# Side-chain replacements in a minibinder against a Vibrio diguanylate cyclase

The target was a diguanylate cyclase from Vibrio.

Target sequence: MDRQCYECEEYAAVISALPDLVFVLTESGRYAAIFGGENSDLYHDGSSLKGLTLDNVLPAEKATWFKDRIKETLDCDCIKVFEYSLSADDVDTVDEATGPIGELRFEGRVSPLKSLRYGERAVVWVARNITARYHIQQQLLYQSEVDDLSKTLNRRKLFETLNDAFYAFKRYHENYCFLVVDIDNFKRINDSYGHSLGDEAIRKVAEICKLKVRKTDAIGRLGGDEFGIILKHTDEISPVAFAERLVDAVSNTLLHEELSDTRISISIGLSYFSESDTGMEDIYHRADLALYDAKRRGKNRVSTKIN

Starting binder sequence: MTKEEILAVLRRMRDRLPPDEQKAMDRFIASFESDEGPTFEATGEFARILVRNFPELFAGNPFMADIFGRR

Here is the predicted structure of the unmutated complex.
Amino acid sequence: MDRQCYECEEYAAVISALPDLVFVLTESGRYAAIFGGENSDLYHDGSSLKGLTLDNVLPAEKATWFKDRIKETLDCDCIKVFEYSLSADDVDTVDEATGPIGELRFEGRVSPLKSLRYGERAVVWVARNITARYHIQQQLLYQSEVDDLSKTLNRRKLFETLNDAFYAFKRYHENYCFLVVDIDNFKRINDSYGHSLGDEAIRKVAEICKLKVRKTDAIGRLGGDEFGIILKHTDEISPVAFAERLVDAVSNTLLHEELSDTRISISIGLSYFSESDTGMEDIYHRADLALYDAKRRGKNRVSTKIN
Amino acid sequence: MTKEEILAVLRRMRDRLPPDEQKAMDRFIASFESDEGPTFEATGEFARILVRNFPELFAGNPFMADIFGRR
Repeated sequence: MDRQCYECEEYAAVISALPDLVFVLTESGRYAAIFGGENSDLYHDGSSLKGLTLDNVLPAEKATWFKDRIKETLDCDCIKVFEYSLSADDVDTVDEATGPIGELRFEGRVSPLKSLRYGERAVVWVARNITARYHIQQQLLYQSEVDDLSKTLNRRKLFETLNDAFYAFKRYHENYCFLVVDIDNFKRINDSYGHSLGDEAIRKVAEICKLKVRKTDAIGRLGGDEFGIILKHTDEISPVAFAERLVDAVSNTLLHEELSDTRISISIGLSYFSESDTGMEDIYHRADLALYDAKRRGKNRVSTKIN
Repeated sequence: MTKEEILAVLRRMRDRLPPDEQKAMDRFIASFESDEGPTFEATGEFARILVRNFPELFAGNPFMADIFGRR
């Protein structure tokens, strides 16, 4: 008797020491049990949720999302993992003073229970706070200015540079144009020769472009097989002539010396900055329309849109 | 409780389990001993084992009392 009471107290203490927040949730969304998650830096005190349903404590959209995930897990009879965000503002009964402030990011591991002791089907839902990890990942995405594969600017930095060029055009009357460059038949290269050769195509196009741009120009990878080039131009150098030299240089390139099918080409859409442009989006869109025209007219060429 | 005291309790809990669930508990204990703490997978398995095998630990929980105490 005394030994059994002592063991129950020890077991309860261990359960309370679990680092993750654990719910037992029924198919209808009732909180059958709540334990763990004792670190108030990471979790709000969930004890006020006892005896309630998801519908009682969450906005309707979020309550539905959780119930759908419970049903999905029960129907597959397998473990499911989900990511989601919540804040104390989302939960009407949680005391905000007892937990972290702001939006939190969670990973939920949801497992079916093979018992009907709760009057209906139920799951165990383990919630791990991943907010710090999520924010570090977002910070790493923003810290790099360079695309690792091509060694050109990444998409974010290229668009920042394009936006700066637009304001320099408007404010100081500096002339620019924008090129969207796309590797012709890139999917075929990947399908026929694997992603390694596709990556080599990206590297080679980037190398050729970097050799041709000047200090005042910028080149970046927009994504996949697309690049953007920002040219500051003068009366002495035609942007169209520059783009045509790029097309020609790439068309003379084989990815593999013994495979003639590995000859690559690019198509280029070119747009000039215009006083009628309201932002860099107009410039990009016009270049993208010109690229579509280049591809429609047979690829391996430059097309321009002036207006 | 200290980490060593918790481990001792976990090992006693493990000894009361069927052999297949003892293996899952051993994975949790090993994960708990690590400098990084228990893995998310191990915690999930442990929680399921608790609810299935030690329902008396939730008897004082209002949700569990309603479920088990309903006549």

All structures and binding effects here were predicted rather than measured, so experiments might disagree.

## G44A

Binder G44, in helix 3, only grazed target R109 and V126. Replacing it with alanine was predicted to be inconsequential for binding. The added methyl group rested against both residues, and in a shifted pose binder V51 reached target V24, F35 and V124. These extra contacts brought no clear advantage, so the starting design remained the parent, the best design so far and the basis for the next variant.

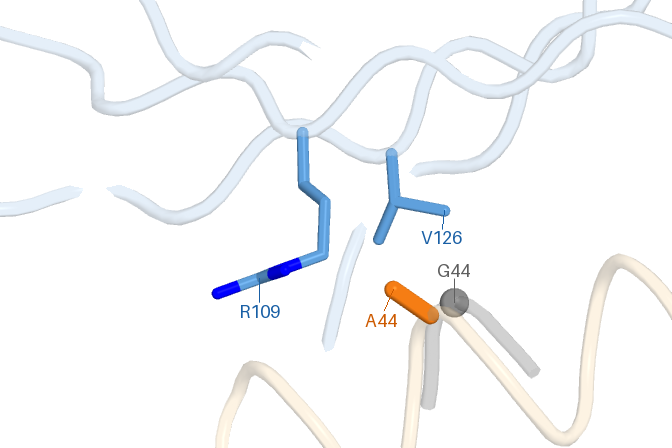
G44A with target R109 and V126, showing the old side chain in gray, the new one in orange and target residues in blue. In every panel, a dashed line is a polar contact in that particular model; the text follows the consensus of the predictions, so the two can differ.

## F63E

Binder F63, in helix 4, brushed target I34. The F63E variant was compared with the parent, and its predicted binding was judged equivalent. The pose shifted, and glutamate found no lasting partner. The ring had probably contributed little in this parent.

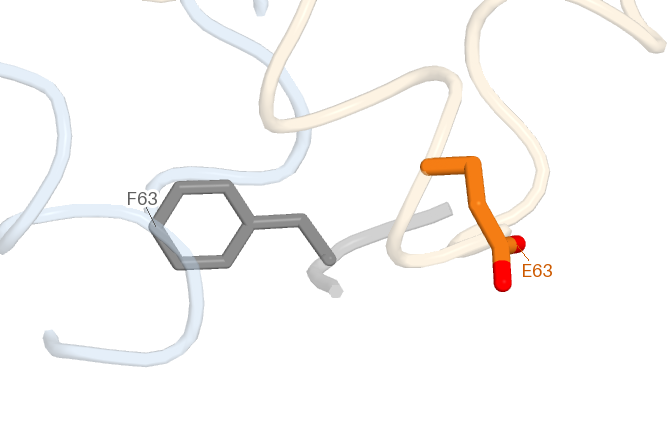
F63E, with the old binder overlaid on the new pose and no target residue near enough to draw.

## E33A

Binder E33, in helix 2, had no stable contact with the target. Against the parent, the E33A variant tied on predicted affinity. Alanine made no steady contact either, suggesting that this position lay outside the interface.

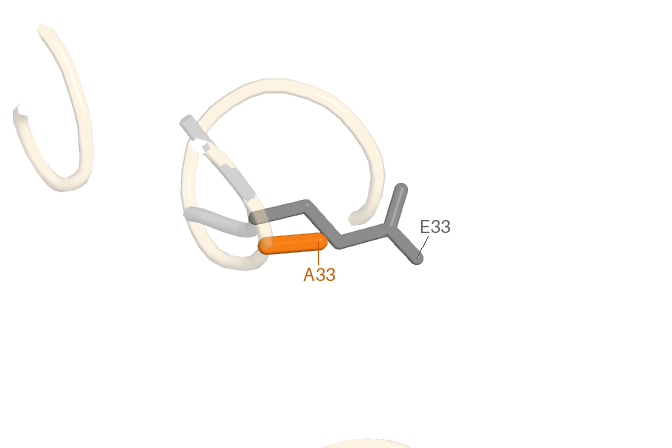
E33A, with no target residue close enough to show.

## I6V

Binder I6, in helix 1, leaned on target V14. After I6V, modelled binding showed no clear move up or down. Valine kept that contact despite a change of pose, so the shorter branched side chain apparently sufficed.

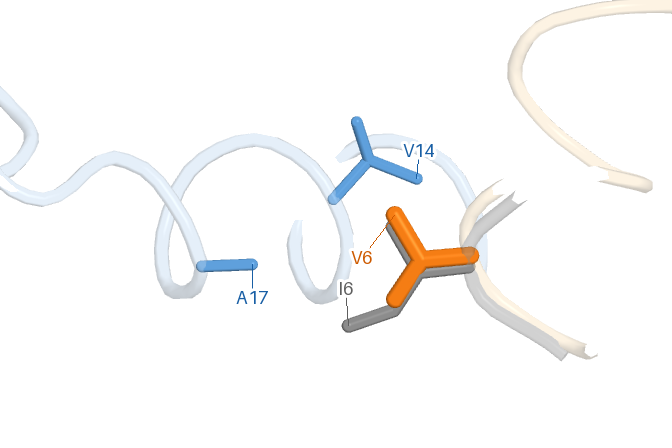
I6V with target V14 and A17.

## F28L

Binder F28, in helix 2, lay against target L18. The F28L replacement had little computed effect on binding. Leucine lost the contact, but as the binder shifted, its E45 formed a salt bridge with target R109 and its F46 met target V14. These gains may have offset the loss.

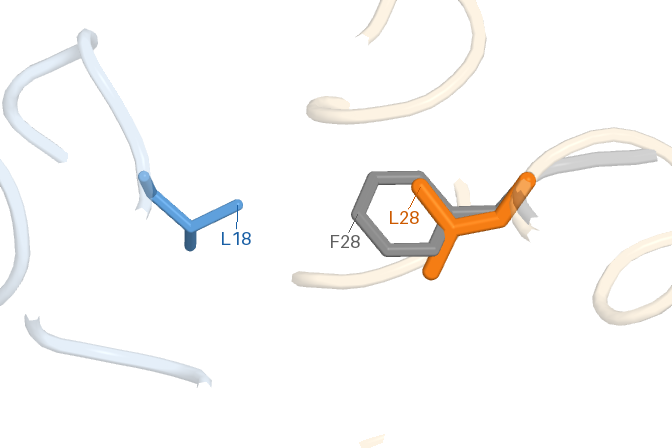
F28L with target L18.

## P62I

Binder P62, in helix 4, touched target K50. The P62I variant was predicted to bind about as well as the parent. The pose changed and isoleucine held no steady contact, which suggested that the proline's contact was dispensable. The parent was still the starting design.

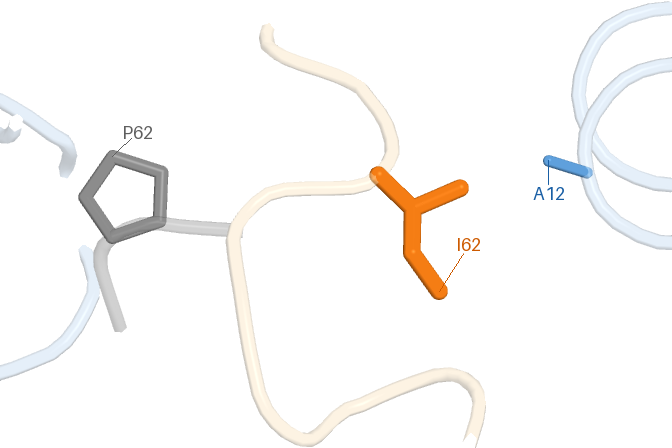
P62I with target A12, the old binder superimposed on the new pose.

## L57M

Binder L57, in helix 3, nestled against C8, Y11 and I15 near the target's N-terminus. The L57M variant won on predicted affinity and became the parent.

Methionine contacted target E10, Y11 and V14, and the binder settled differently along that target helix. Binder M1, I6 and V9 gained contacts with target A12, S16 and E9, respectively, while I6 left target V14 and V9 left target Y11 and V14. Methionine is hydrophobic like leucine, but unbranched and more flexible, which may have allowed a better overall fit.

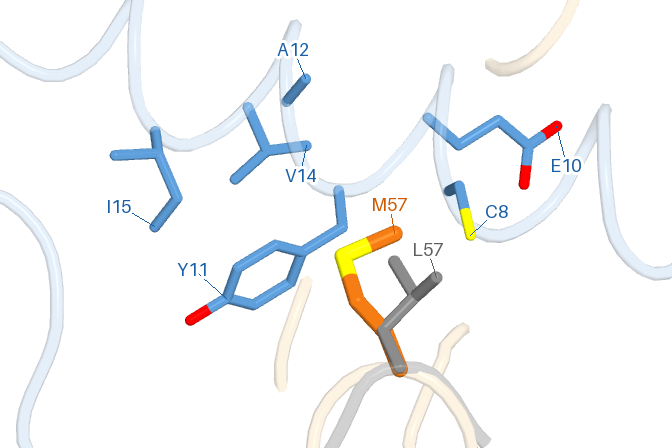
L57M with target C8, E10, Y11, A12, V14 and I15.

## F63V

In the new parent, binder F63 rested on target K50. After F63V, modelled binding moved downward, and the replacement was dropped. The pose shifted, and valine only skimmed target C8.

An aromatic ring can lie along the hydrocarbon part of a lysine, and valine was probably too short to do the same. The earlier F63E variant had removed the ring when it was hardly engaged, so the value of this position seemed to depend on the parent's pose.

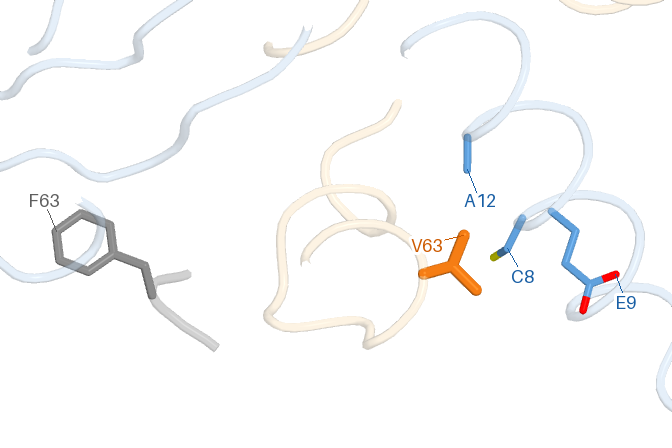
F63V with target C8, E9 and A12, the old binder overlaid on the new pose.

## F40I

Binder F40, in helix 3, covered target D20 and the strand residues E107, G108, R109, V126 and R128. For predicted binding, F40I was inconsequential, and it was not kept. Isoleucine lost target D20 and G108 but held the rest, while binder helix 1 returned toward its earlier contacts. A smaller hydrophobic side chain apparently covered enough of this patch.

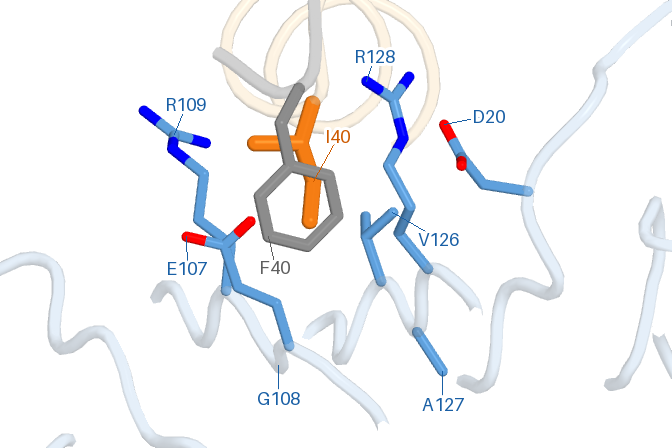
F40I with target D20, E107, G108, R109, V126, A127 and R128.

## F58V

Binder F58, in helix 3, sat against target F35. Set beside the parent, the F58V variant was judged equivalent in computed binding and was not carried forward. Valine still reached target F35, and the backbone of binder A59 gained a hydrogen bond to target K50. The nonpolar contact did not seem to require a second aromatic ring.

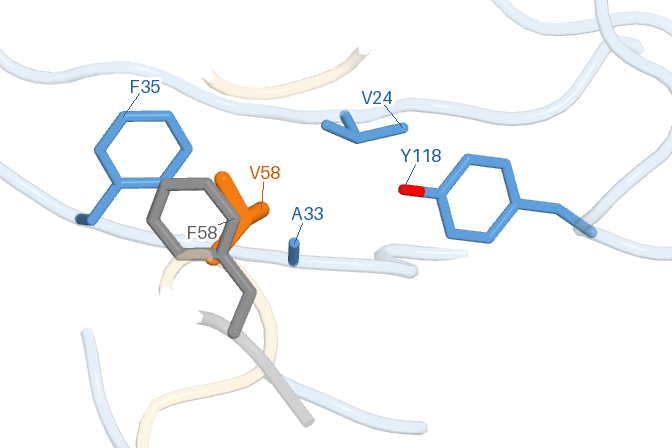
F58V with target V24, A33, F35 and Y118.

## R52E

Binder R52, in helix 3, had no persistent target contact in this parent. The charge-reversing R52E variant came out ahead on predicted affinity and became the parent, retaining L57M.

Glutamate lay against target L113 and K114 and hydrogen-bonded to the backbone of target K114 and S115. Binder V51 also gained a backbone hydrogen bond to target R117. Unlike the arginine side chain, a carboxylate can accept hydrogen bonds from backbone NH groups, and its negative charge probably suited a target loop bearing K114 and R117.

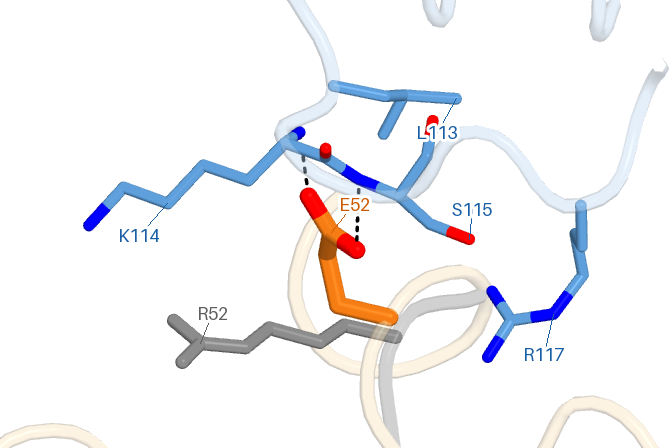
R52E with target L113, K114, S115 and R117.

## F40W

Binder F40 still covered target D20 and the strand patch around R109. With F40W, predicted binding fell relative to the parent, so phenylalanine stayed.

Tryptophan reached target V81 but lost target D20 and V126, and the pose shifted. Binder helix 1 rearranged much as it had with the tolerated F40I, so that movement alone was an unlikely cause. More plausibly, the larger ring fitted the patch poorly, giving up the contact with target V126 that both phenylalanine and isoleucine maintained.

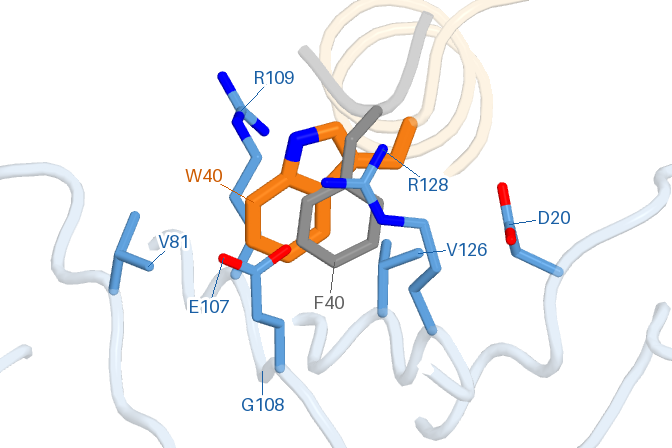
F40W with target D20, V81, E107, G108, R109, V126 and R128.

## P55E

Binder P55, in helix 3, touched target R117. The P55E replacement was predicted to benefit binding, and it joined L57M and R52E in the parent.

Glutamate itself had no steady target partner. Binder I6, L10 and V51 gained contacts with target A13, A17 and Y118, respectively, while binder M13 lost target E10 and binder M57 lost target E10 and Y11. These contacts did not clearly explain the result. Removing proline may have relaxed the helix, or the negative charge may have complemented the target's basic loop from a distance.

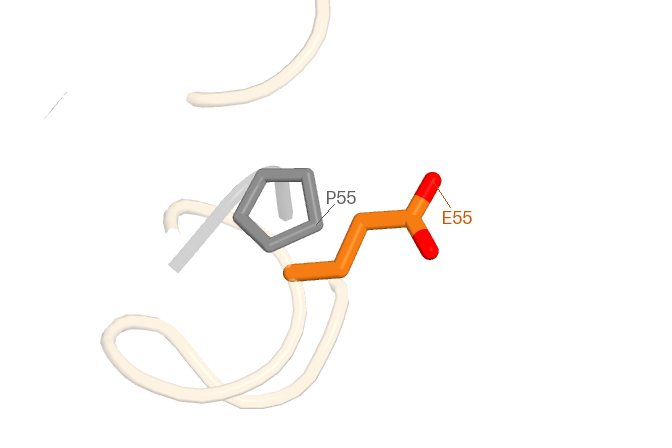
P55E, with the old binder superimposed on the new pose and no target residue near enough to show.

## M1W

Binder M1, in the N-terminal loop, contacted target A12 and A13. The M1W variant was judged level with the parent in predicted binding and was set aside. Tryptophan spread over target Y6, E9, E10 and A13, while binder R48 and F58 lost target V124 and V14, respectively. Those losses may have cancelled any gain, or contacts at a mobile chain end may have been worth little.

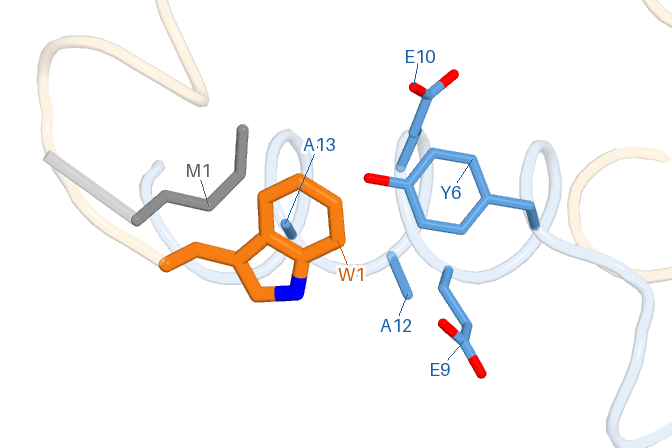
M1W with target Y6, E9, E10, A12 and A13.

## L50F

Binder L50, in helix 3, pressed against target V14. The L50F variant lost to the parent on predicted affinity and was not kept. Phenylalanine met target Y11 and I15 instead, and the pose shifted. Binder V9 and L10 moved onto target V14, while binder M1 lost target A12 and binder I6 lost target A13 and S16. The bulkier ring probably could not occupy leucine's place without displacing the binder.

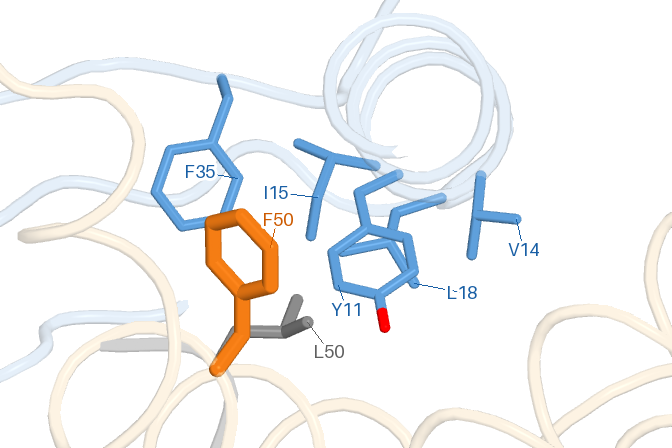
L50F with target Y11, V14, I15, L18 and F35.

## The best design: L57M, R52E and P55E

The best design combined L57M, R52E and P55E. It was predicted to bind far better than the starting design, and its interface was modelled with confidence.

Final binder sequence: MTKEEILAVLRRMRDRLPPDEQKAMDRFIASFESDEGPTFEATGEFARILVENFEEMFAGNPFMADIFGRR

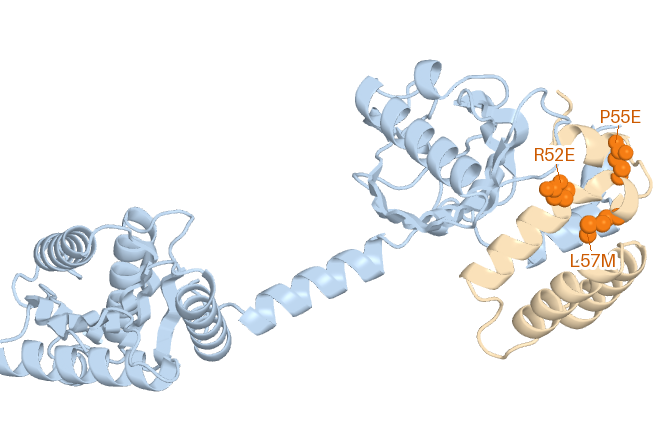
The whole final complex, with the target in pale blue, the binder in pale orange and side chains that differ from the start as orange spheres.

## What the predictions favored against this target

The predictions favored a binder that engaged three regions. Along the target's N-terminal helix, binder I6, V9, L10, F46, L50 and F58 supplied nonpolar contacts, while binder R12 and R16 formed salt bridges with target E9 and E10. Leucine was preferred to phenylalanine at binder position 50. Methionine was preferred to leucine at 57, although it had no steady target contact in the final complex.

On the target's strands, binder F40 covered the patch around R109 and V126, with isoleucine a tolerated alternative, and binder E45 paired with target R109. At the target loop from L113 to Y118, the predictions favored glutamate at binder position 52, bonded to the target backbone beside the nonpolar contacts of binder V51. They also favored glutamate over proline at binder position 55.

The replacements to avoid were larger aromatic rings at binder positions 40 and 50, and valine at 63 once that ring was engaged. Extra contacts alone, as with G44A and M1W, did not ensure better predicted binding.